Designing a minibinder against a Dyadobacter DUF4998 protein

The target is a DUF4998 domain-containing protein from Dyadobacter.

Target sequence: MSTIYKLATCLFFLAAFASCTDWDDFKKYQAGGEIVYPGKGDTIVVASGRNRMQLLWVLGADPRVIKYKLYWNNKADSLEAPVPADVIGDTMKIMIETLPEGSYNFEMFSLDAKGNISVPLRFNGRAYGTNYESGLLNRSIRSTSYNDSLKTLEVLWNDPDTVNVNTELKYIGIDSKTKSVVLGPEITASEVKDWKPGTILSYRSSFKPDRKAIDVFTATKYDTLSVTIK

Starting binder: SPGMTIEEKEEEVKSIIQKIEEMIDELKQLLRGKISDENIKFPIFAGMTSPEKWKLLKILEKILDPVEIEFMKLRAMRQ

Every structure and binding effect described here is a computed prediction, not a measurement.

1. Lys9→Trp + Leu64→Phe is predicted to destabilize the complex, so the starting binder remains the running best. In the binder's first helix, Lys9 hydrogen-bonds to target Thr21, whereas Trp9 lies against target Leu7 in a shifted pose. Phe64, in the second helix, keeps the leucine's contact with target Arg211. The shift costs packing on target Ile4 and Ala8, which may explain the result.

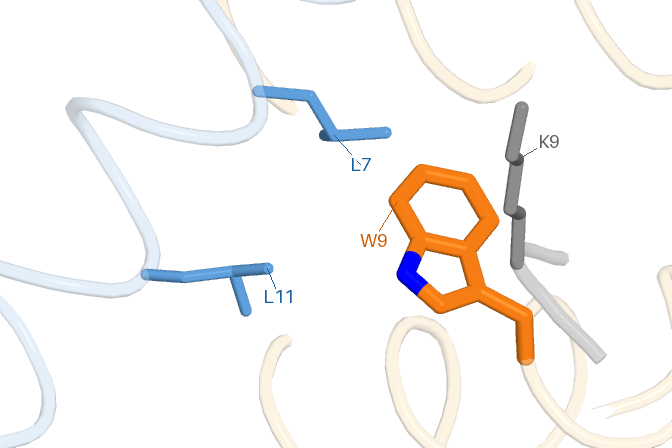
Lys9→Trp near target Leu7 and Leu11, with the old binder laid onto the new pose; the old side chain is gray, the new one orange and target residues blue. These views use one predicted model apiece and draw its polar contacts as dashes; some don't hold up in repeat predictions, and the text doesn't count them.

2. Ile44→Glu + Ser50→Asn + Met72→Leu + Gln79→Met is computed to be favorable and becomes the running best. Ser50 only grazes target Asp159, while the longer Asn50 hydrogen-bonds to it, and Met79 adds a backbone hydrogen bond with target Gln30. Packing narrows: Glu44 keeps target Leu7 but not Thr3, and Leu72 keeps target Thr43 and Val58 but not Val45. The new bonds may outweigh this and the loss of binder Lys9's hydrogen bond, though no substitution is tested alone.

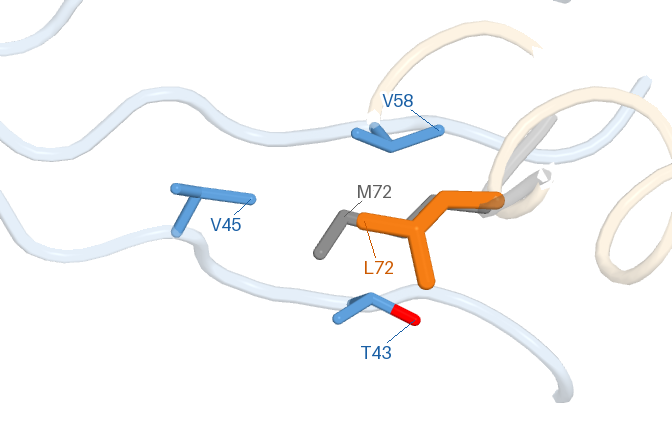
Met72→Leu beside target Thr43, Val45 and Val58.

3. Arg32→Met + Glu52→Gln is predicted to be harmless but no improvement, and is not kept. Met32 still touches target Thr162 without arginine's hydrogen bond, and Gln52 loses the glutamate's contact with target Ile4. Neither lost interaction appears essential.

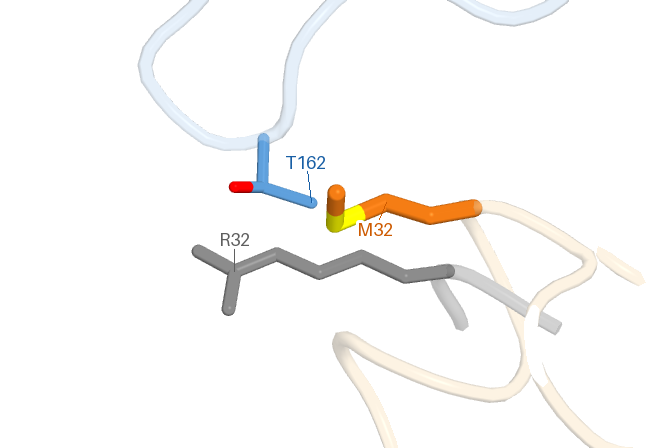
Arg32→Met beside target Thr162.

4. Leu72→Met + Ala76→Gly is computed to be unfavorable and is dropped. Met72 regains target Val45, while Gly76, like the alanine, only brushes target Gly41 and its surroundings. The contacts do not explain the decline; glycine's flexibility may weaken the binder's second helix.

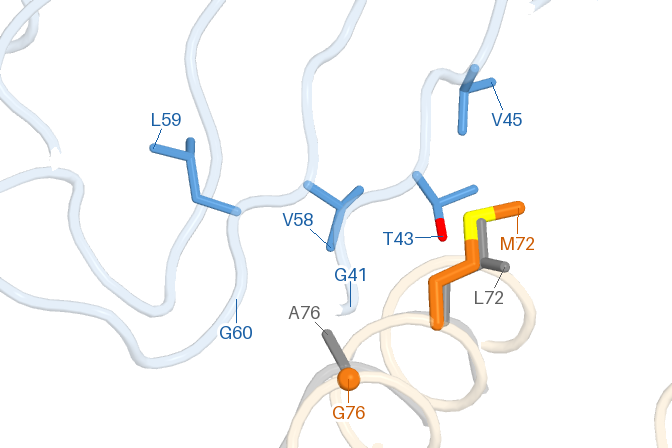
Leu72→Met + Ala76→Gly among target Gly41, Thr43, Val45 and Val58 to Gly60.

5. Ile20→Tyr + Asp65→Glu + Lys73→Gln + Arg75→Leu is predicted to be very harmful and is discarded. Glu65 loses the aspartate's salt bridges to target Arg211 and Lys212, and neutral Gln73 cannot replace the lysine's bridge to target Asp90. Leu75 exchanges a hydrogen bond to target Thr43 for packing on Trp23, Tyr20 finds no lasting partner, and the pose moves. Removing several polar anchors together is the likely cost.

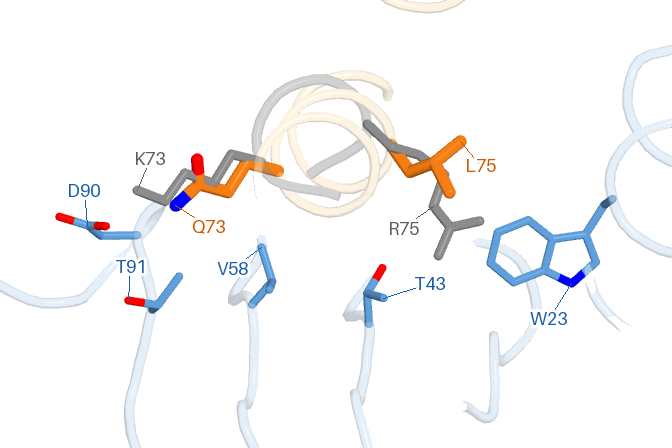
Lys73→Gln + Arg75→Leu near target Trp23, Thr43 and Asp90, with the old binder laid onto the new pose.

6. Arg32→Glu + Trp54→Met is predicted to stabilize the complex and becomes the running best. Glu32 largely withdraws from target Thr162. Met54 keeps the tryptophan's packing on target Pro160, Thr162, Pro185 and Glu186, losing only Asp161. Binder Leu31 and Leu57 now reach target Thr162, and binder Lys58 hydrogen-bonds to its backbone. The slimmer, flexible methionine may let both helices settle against this loop, although Glu32 could also contribute.

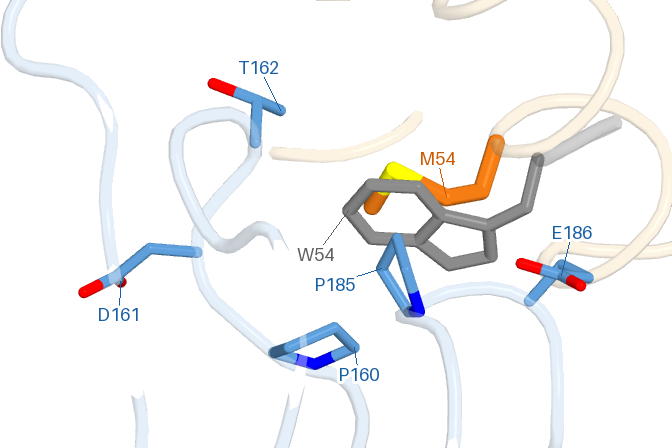
Trp54→Met beside target Pro160 to Thr162, Pro185 and Glu186.

7. Ser1→Val + Lys9→Ile + Ile69→Phe + Ala76→Leu is computed to be strongly unfavorable and is set aside. In the running best, Ser1 grazes target Phe17, Lys9 rests on target Ala18, Ile69 on target Leu56, and Ala76 lies close to target Gly41 and Val58 to Gly60. The variant has no reliable placement, so crowding at binder positions 69 and 76 is only a possibility.

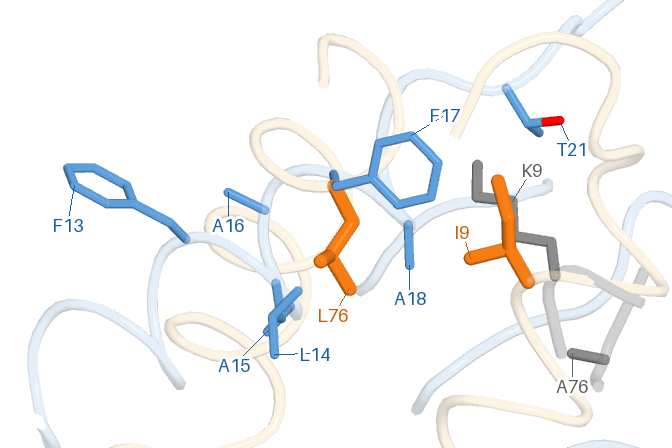
Lys9→Ile + Ala76→Leu laid onto the earlier pose, with target Phe13 to Ala18 and Thr21.

8. Leu56→Met + Ala76→Tyr is predicted to destabilize the complex severely and is not kept. Tyr76 touches far more than alanine, hydrogen-bonding to the backbone of target Gly41 and Asp42 and packing on Thr43 and Val58. However, Met56 loses the leucine's contact with target Ile4, and in the shifted pose binder Arg75 and Met77 leave target Thr43 and Phe26, respectively. The ring may gain its contacts at its neighbors' expense.

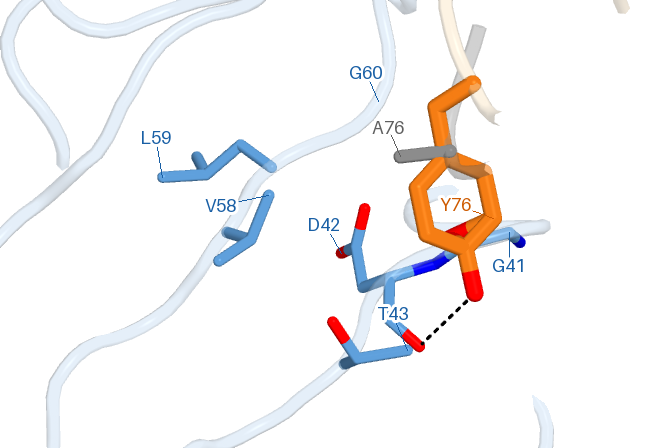
Ala76→Tyr among target Gly41 to Thr43 and Val58 to Gly60.

9. Lys9→Trp + Pro51→Val is predicted to be harmful, and the running best stands. Trp9 lies on target Leu14 and Phe17 instead of Ala18, while Val51 loosens the proline's contact with target Thr188. The pose shifts, separating binder Ile16 from target Leu14 and binder Met54 from target Thr162. Both Trp9 variants move the binder, suggesting that the large ring fits poorly along the target's first helix.

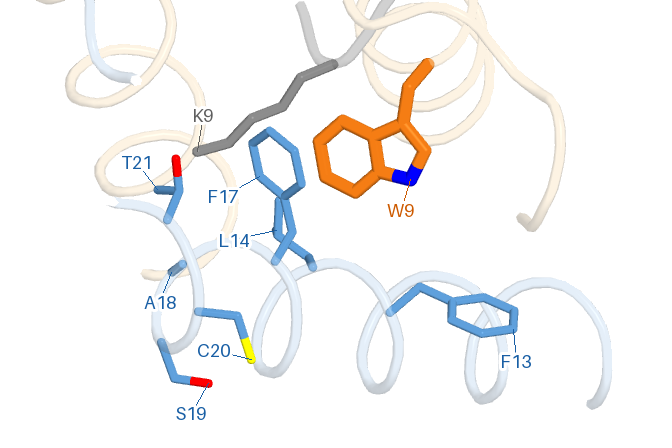
Lys9→Trp beside target Phe13, Leu14 and Phe17 to Thr21.

10. Leu60→Gln + Leu74→Met is computed to be highly unfavorable and is discarded. No dependable pose emerges, and the old contacts offer little explanation: Leu60 scarcely reaches target Leu11, and Leu74 has no consistent partner. Perhaps polar glutamine disturbs hydrophobic packing within the binder.

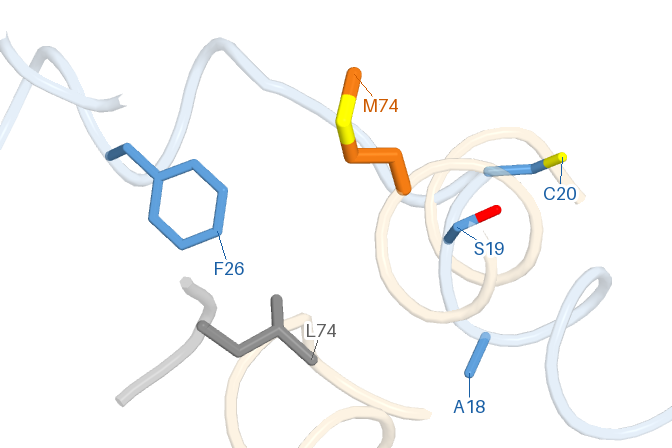
Leu74→Met laid onto the earlier pose, near target Ala18 to Cys20 and Phe26.

11. Lys73→Arg + Arg75→Asp is predicted to be very harmful and is dropped. Lys73's salt bridge to target Asp90 and Arg75's hydrogen bond to target Thr43 give way to a complex that cannot be modelled with confidence. Arg73 preserves the charge, so the shortening and charge reversal at binder position 75 is the likelier, though unproven, cause.

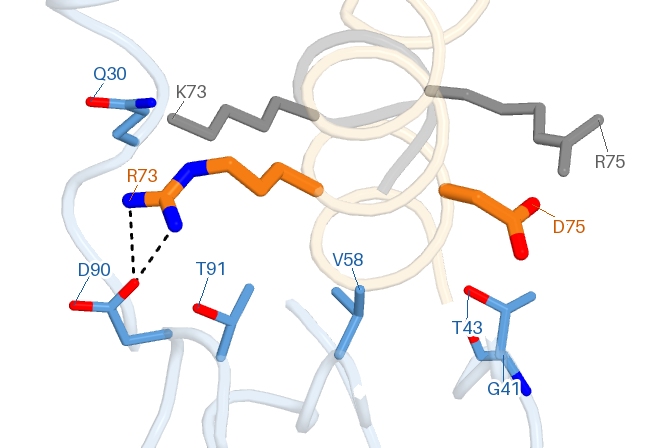
Lys73→Arg + Arg75→Asp near target Thr43, Val58, Asp90 and Thr91.

12. Lys55→Thr + Lys62→Glu is computed to be neutral and is not carried forward. Thr55 touches target Ile4 where the lysine touched target Glu186, and binder Lys58 slips off target Pro185. Binder position 62 has no regular partner with either charge, which probably explains its tolerance.

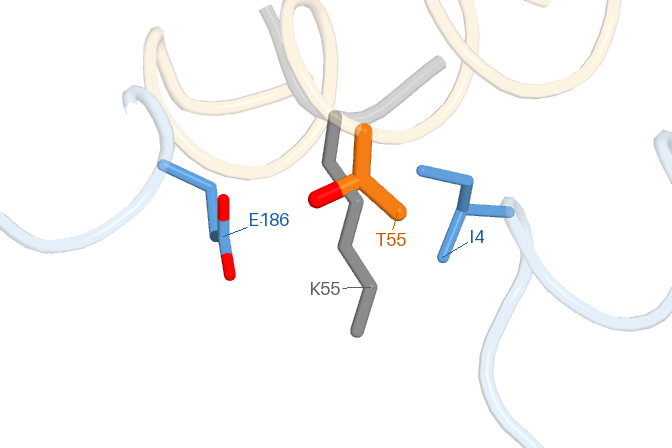
Lys55→Thr with target Ile4 and Glu186.

13. Pro51→Lys + Ala76→Tyr is predicted to destabilize the complex greatly and is set aside. Lys51 keeps target Thr188 and adds Glu186. Tyr76 again far exceeds alanine's light touch, hydrogen-bonding to the backbone of target Gly41 to Thr43 and packing on Val58 to Gly60. These richer contacts do not account for the outcome; strain around the tyrosine, or the loss of proline near the start of its helix, might.

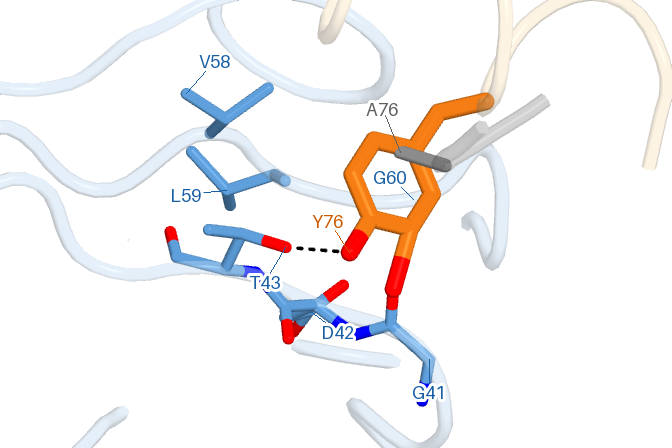
Ala76→Tyr against target Gly41 to Thr43 and Val58 to Gly60.

14. Leu64→Ala + Glu70→Leu is predicted to be helpful and becomes the running best. Ala64 mostly releases target Arg211, which gains a salt bridge to binder Glu21 and loses one to binder Glu68. Leu70 packs on target Ser19 as the glutamate did, and binder Lys9 recovers its hydrogen bond to target Thr21. Leucine may suit this largely nonpolar target helix better than a charge does, and alanine may give Arg211 room, but the two effects cannot be separated.

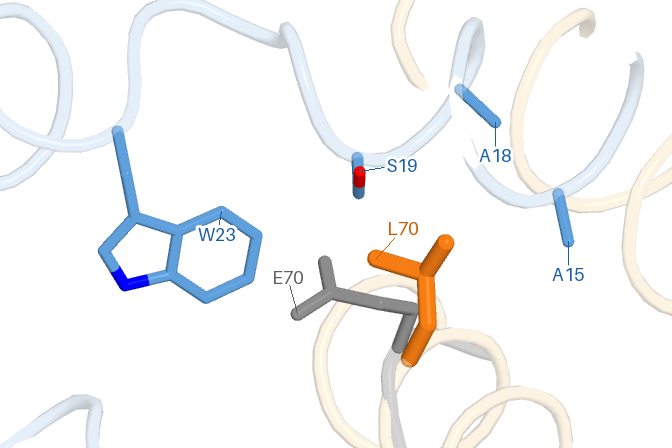
Glu70→Leu beside target Ala15, Ala18, Ser19 and Trp23.

15. Leu31→Arg + Met54→Gln + Leu70→Arg + Met79→Gln is computed to be unfavorable and is not kept. Arg31 and Gln54 add hydrogen bonds to the backbone of target Pro160 and Thr162, respectively, but of methionine's packing partners Gln54 retains only target Pro185. Arg70 leaves target Ser19, and Gln79, like Met79, makes only glancing contacts. The new bonds apparently fail to repay the lost nonpolar packing.

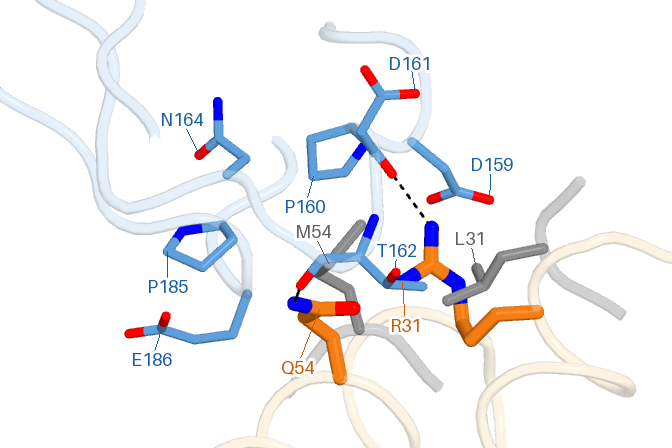
Met54→Gln + Leu31→Arg near target Asp159 to Thr162, Pro185 and Glu186.

16. Pro51→Phe + Leu70→Phe + Leu74→Lys + Ala76→Gly is predicted to be severely harmful and is discarded. Beforehand, Pro51 packs on target Thr188 and Leu70 on target Ser19, while Leu74 skims target Trp23 and Ala76 the loop at target Gly41. With two added rings, a new charge and a helix-loosening glycine, the variant has no trustworthy pose, and no single cause can be assigned.

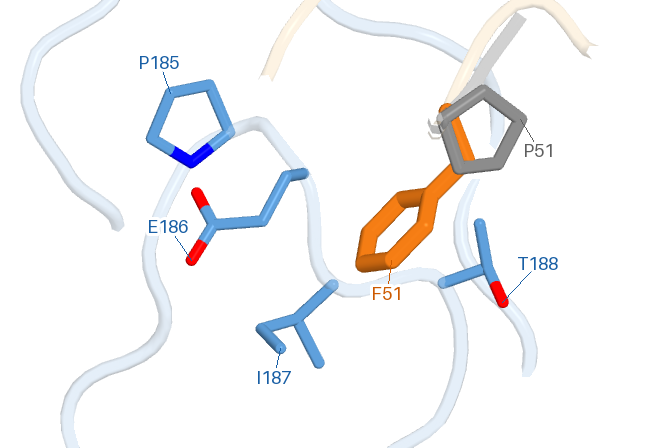
Pro51→Phe laid onto the earlier pose, beside target Pro185 to Thr188.

17. Asn50→Gly + Pro51→Arg is predicted to destabilize the complex and is dropped. Arg51 preserves the proline's contact with target Thr188, but glycine has no side chain to hydrogen-bond to target Asp159, and binder Lys9 again loses target Thr21. These lost bonds, and perhaps a floppier start to the second helix, could explain the decline.

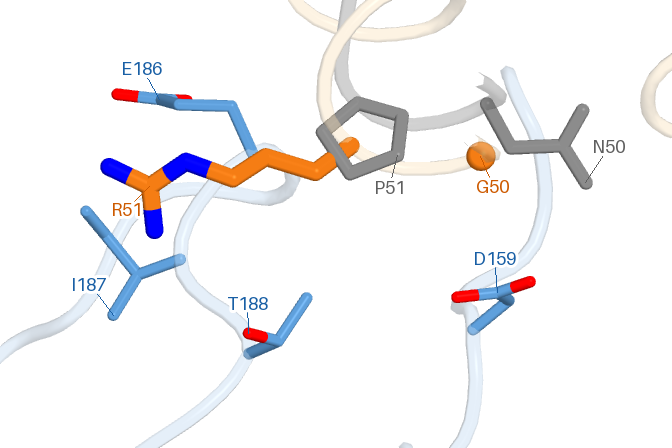
Asn50→Gly + Pro51→Arg near target Asp159 and Glu186 to Thr188.

The best design is variant 14, which also carries the substitutions of variants 2 and 6. It is predicted to bind far better than the starting binder, with a confidently modelled interface.

Final binder: SPGMTIEEKEEEVKSIIQKIEEMIDELKQLLEGKISDENIKFPEFAGMTNPEKMKLLKILEKIADPVEILFLKLRAMRM

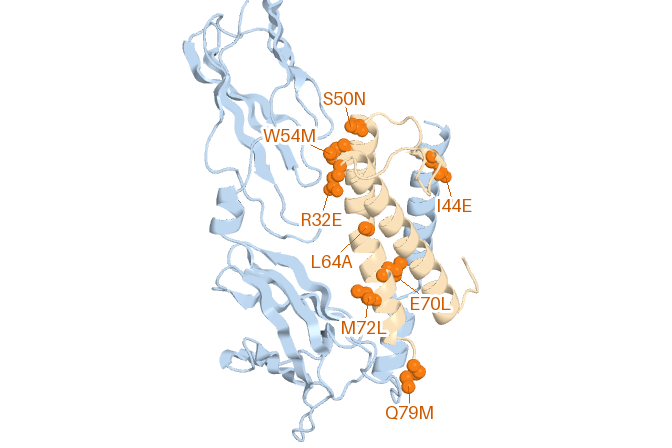
The final complex, with the target pale blue, the binder pale orange and side chains that differ from the start as orange spheres.

The predictions favor medium-sized nonpolar side chains over much of this target. Binder Ile16, Met23, Met48, Leu56, Val67 and Leu70 cover its first helix, from Ile4 to Ser19, and binder Met77 meets target Trp23 and Phe26. Binder Ile69 and Leu72 rest on the target strands bearing Thr43, Leu56 and Val58, while binder Leu31, Met54 and Leu57 gather around target Thr162.

The favored polar anchors are acidic residues at binder positions 21, 65 and 68 for target Arg211 and Lys212, binder Lys73 for target Asp90, and hydrogen-bond donors at binder positions 50, 58 and 75 for target Asp159, the Thr162 backbone and Thr43, respectively.

The predictions also favor keeping binder Pro51 and Ala76, since every variant replacing either fares worse, though always alongside other substitutions. With the same caveat, they argue against tryptophan at binder position 9, phenylalanine at 64, and polar replacements for Met54, Leu60 or Leu70. Extra contacts alone do not make a better predicted binder here, especially when a bulky side chain disturbs the pose.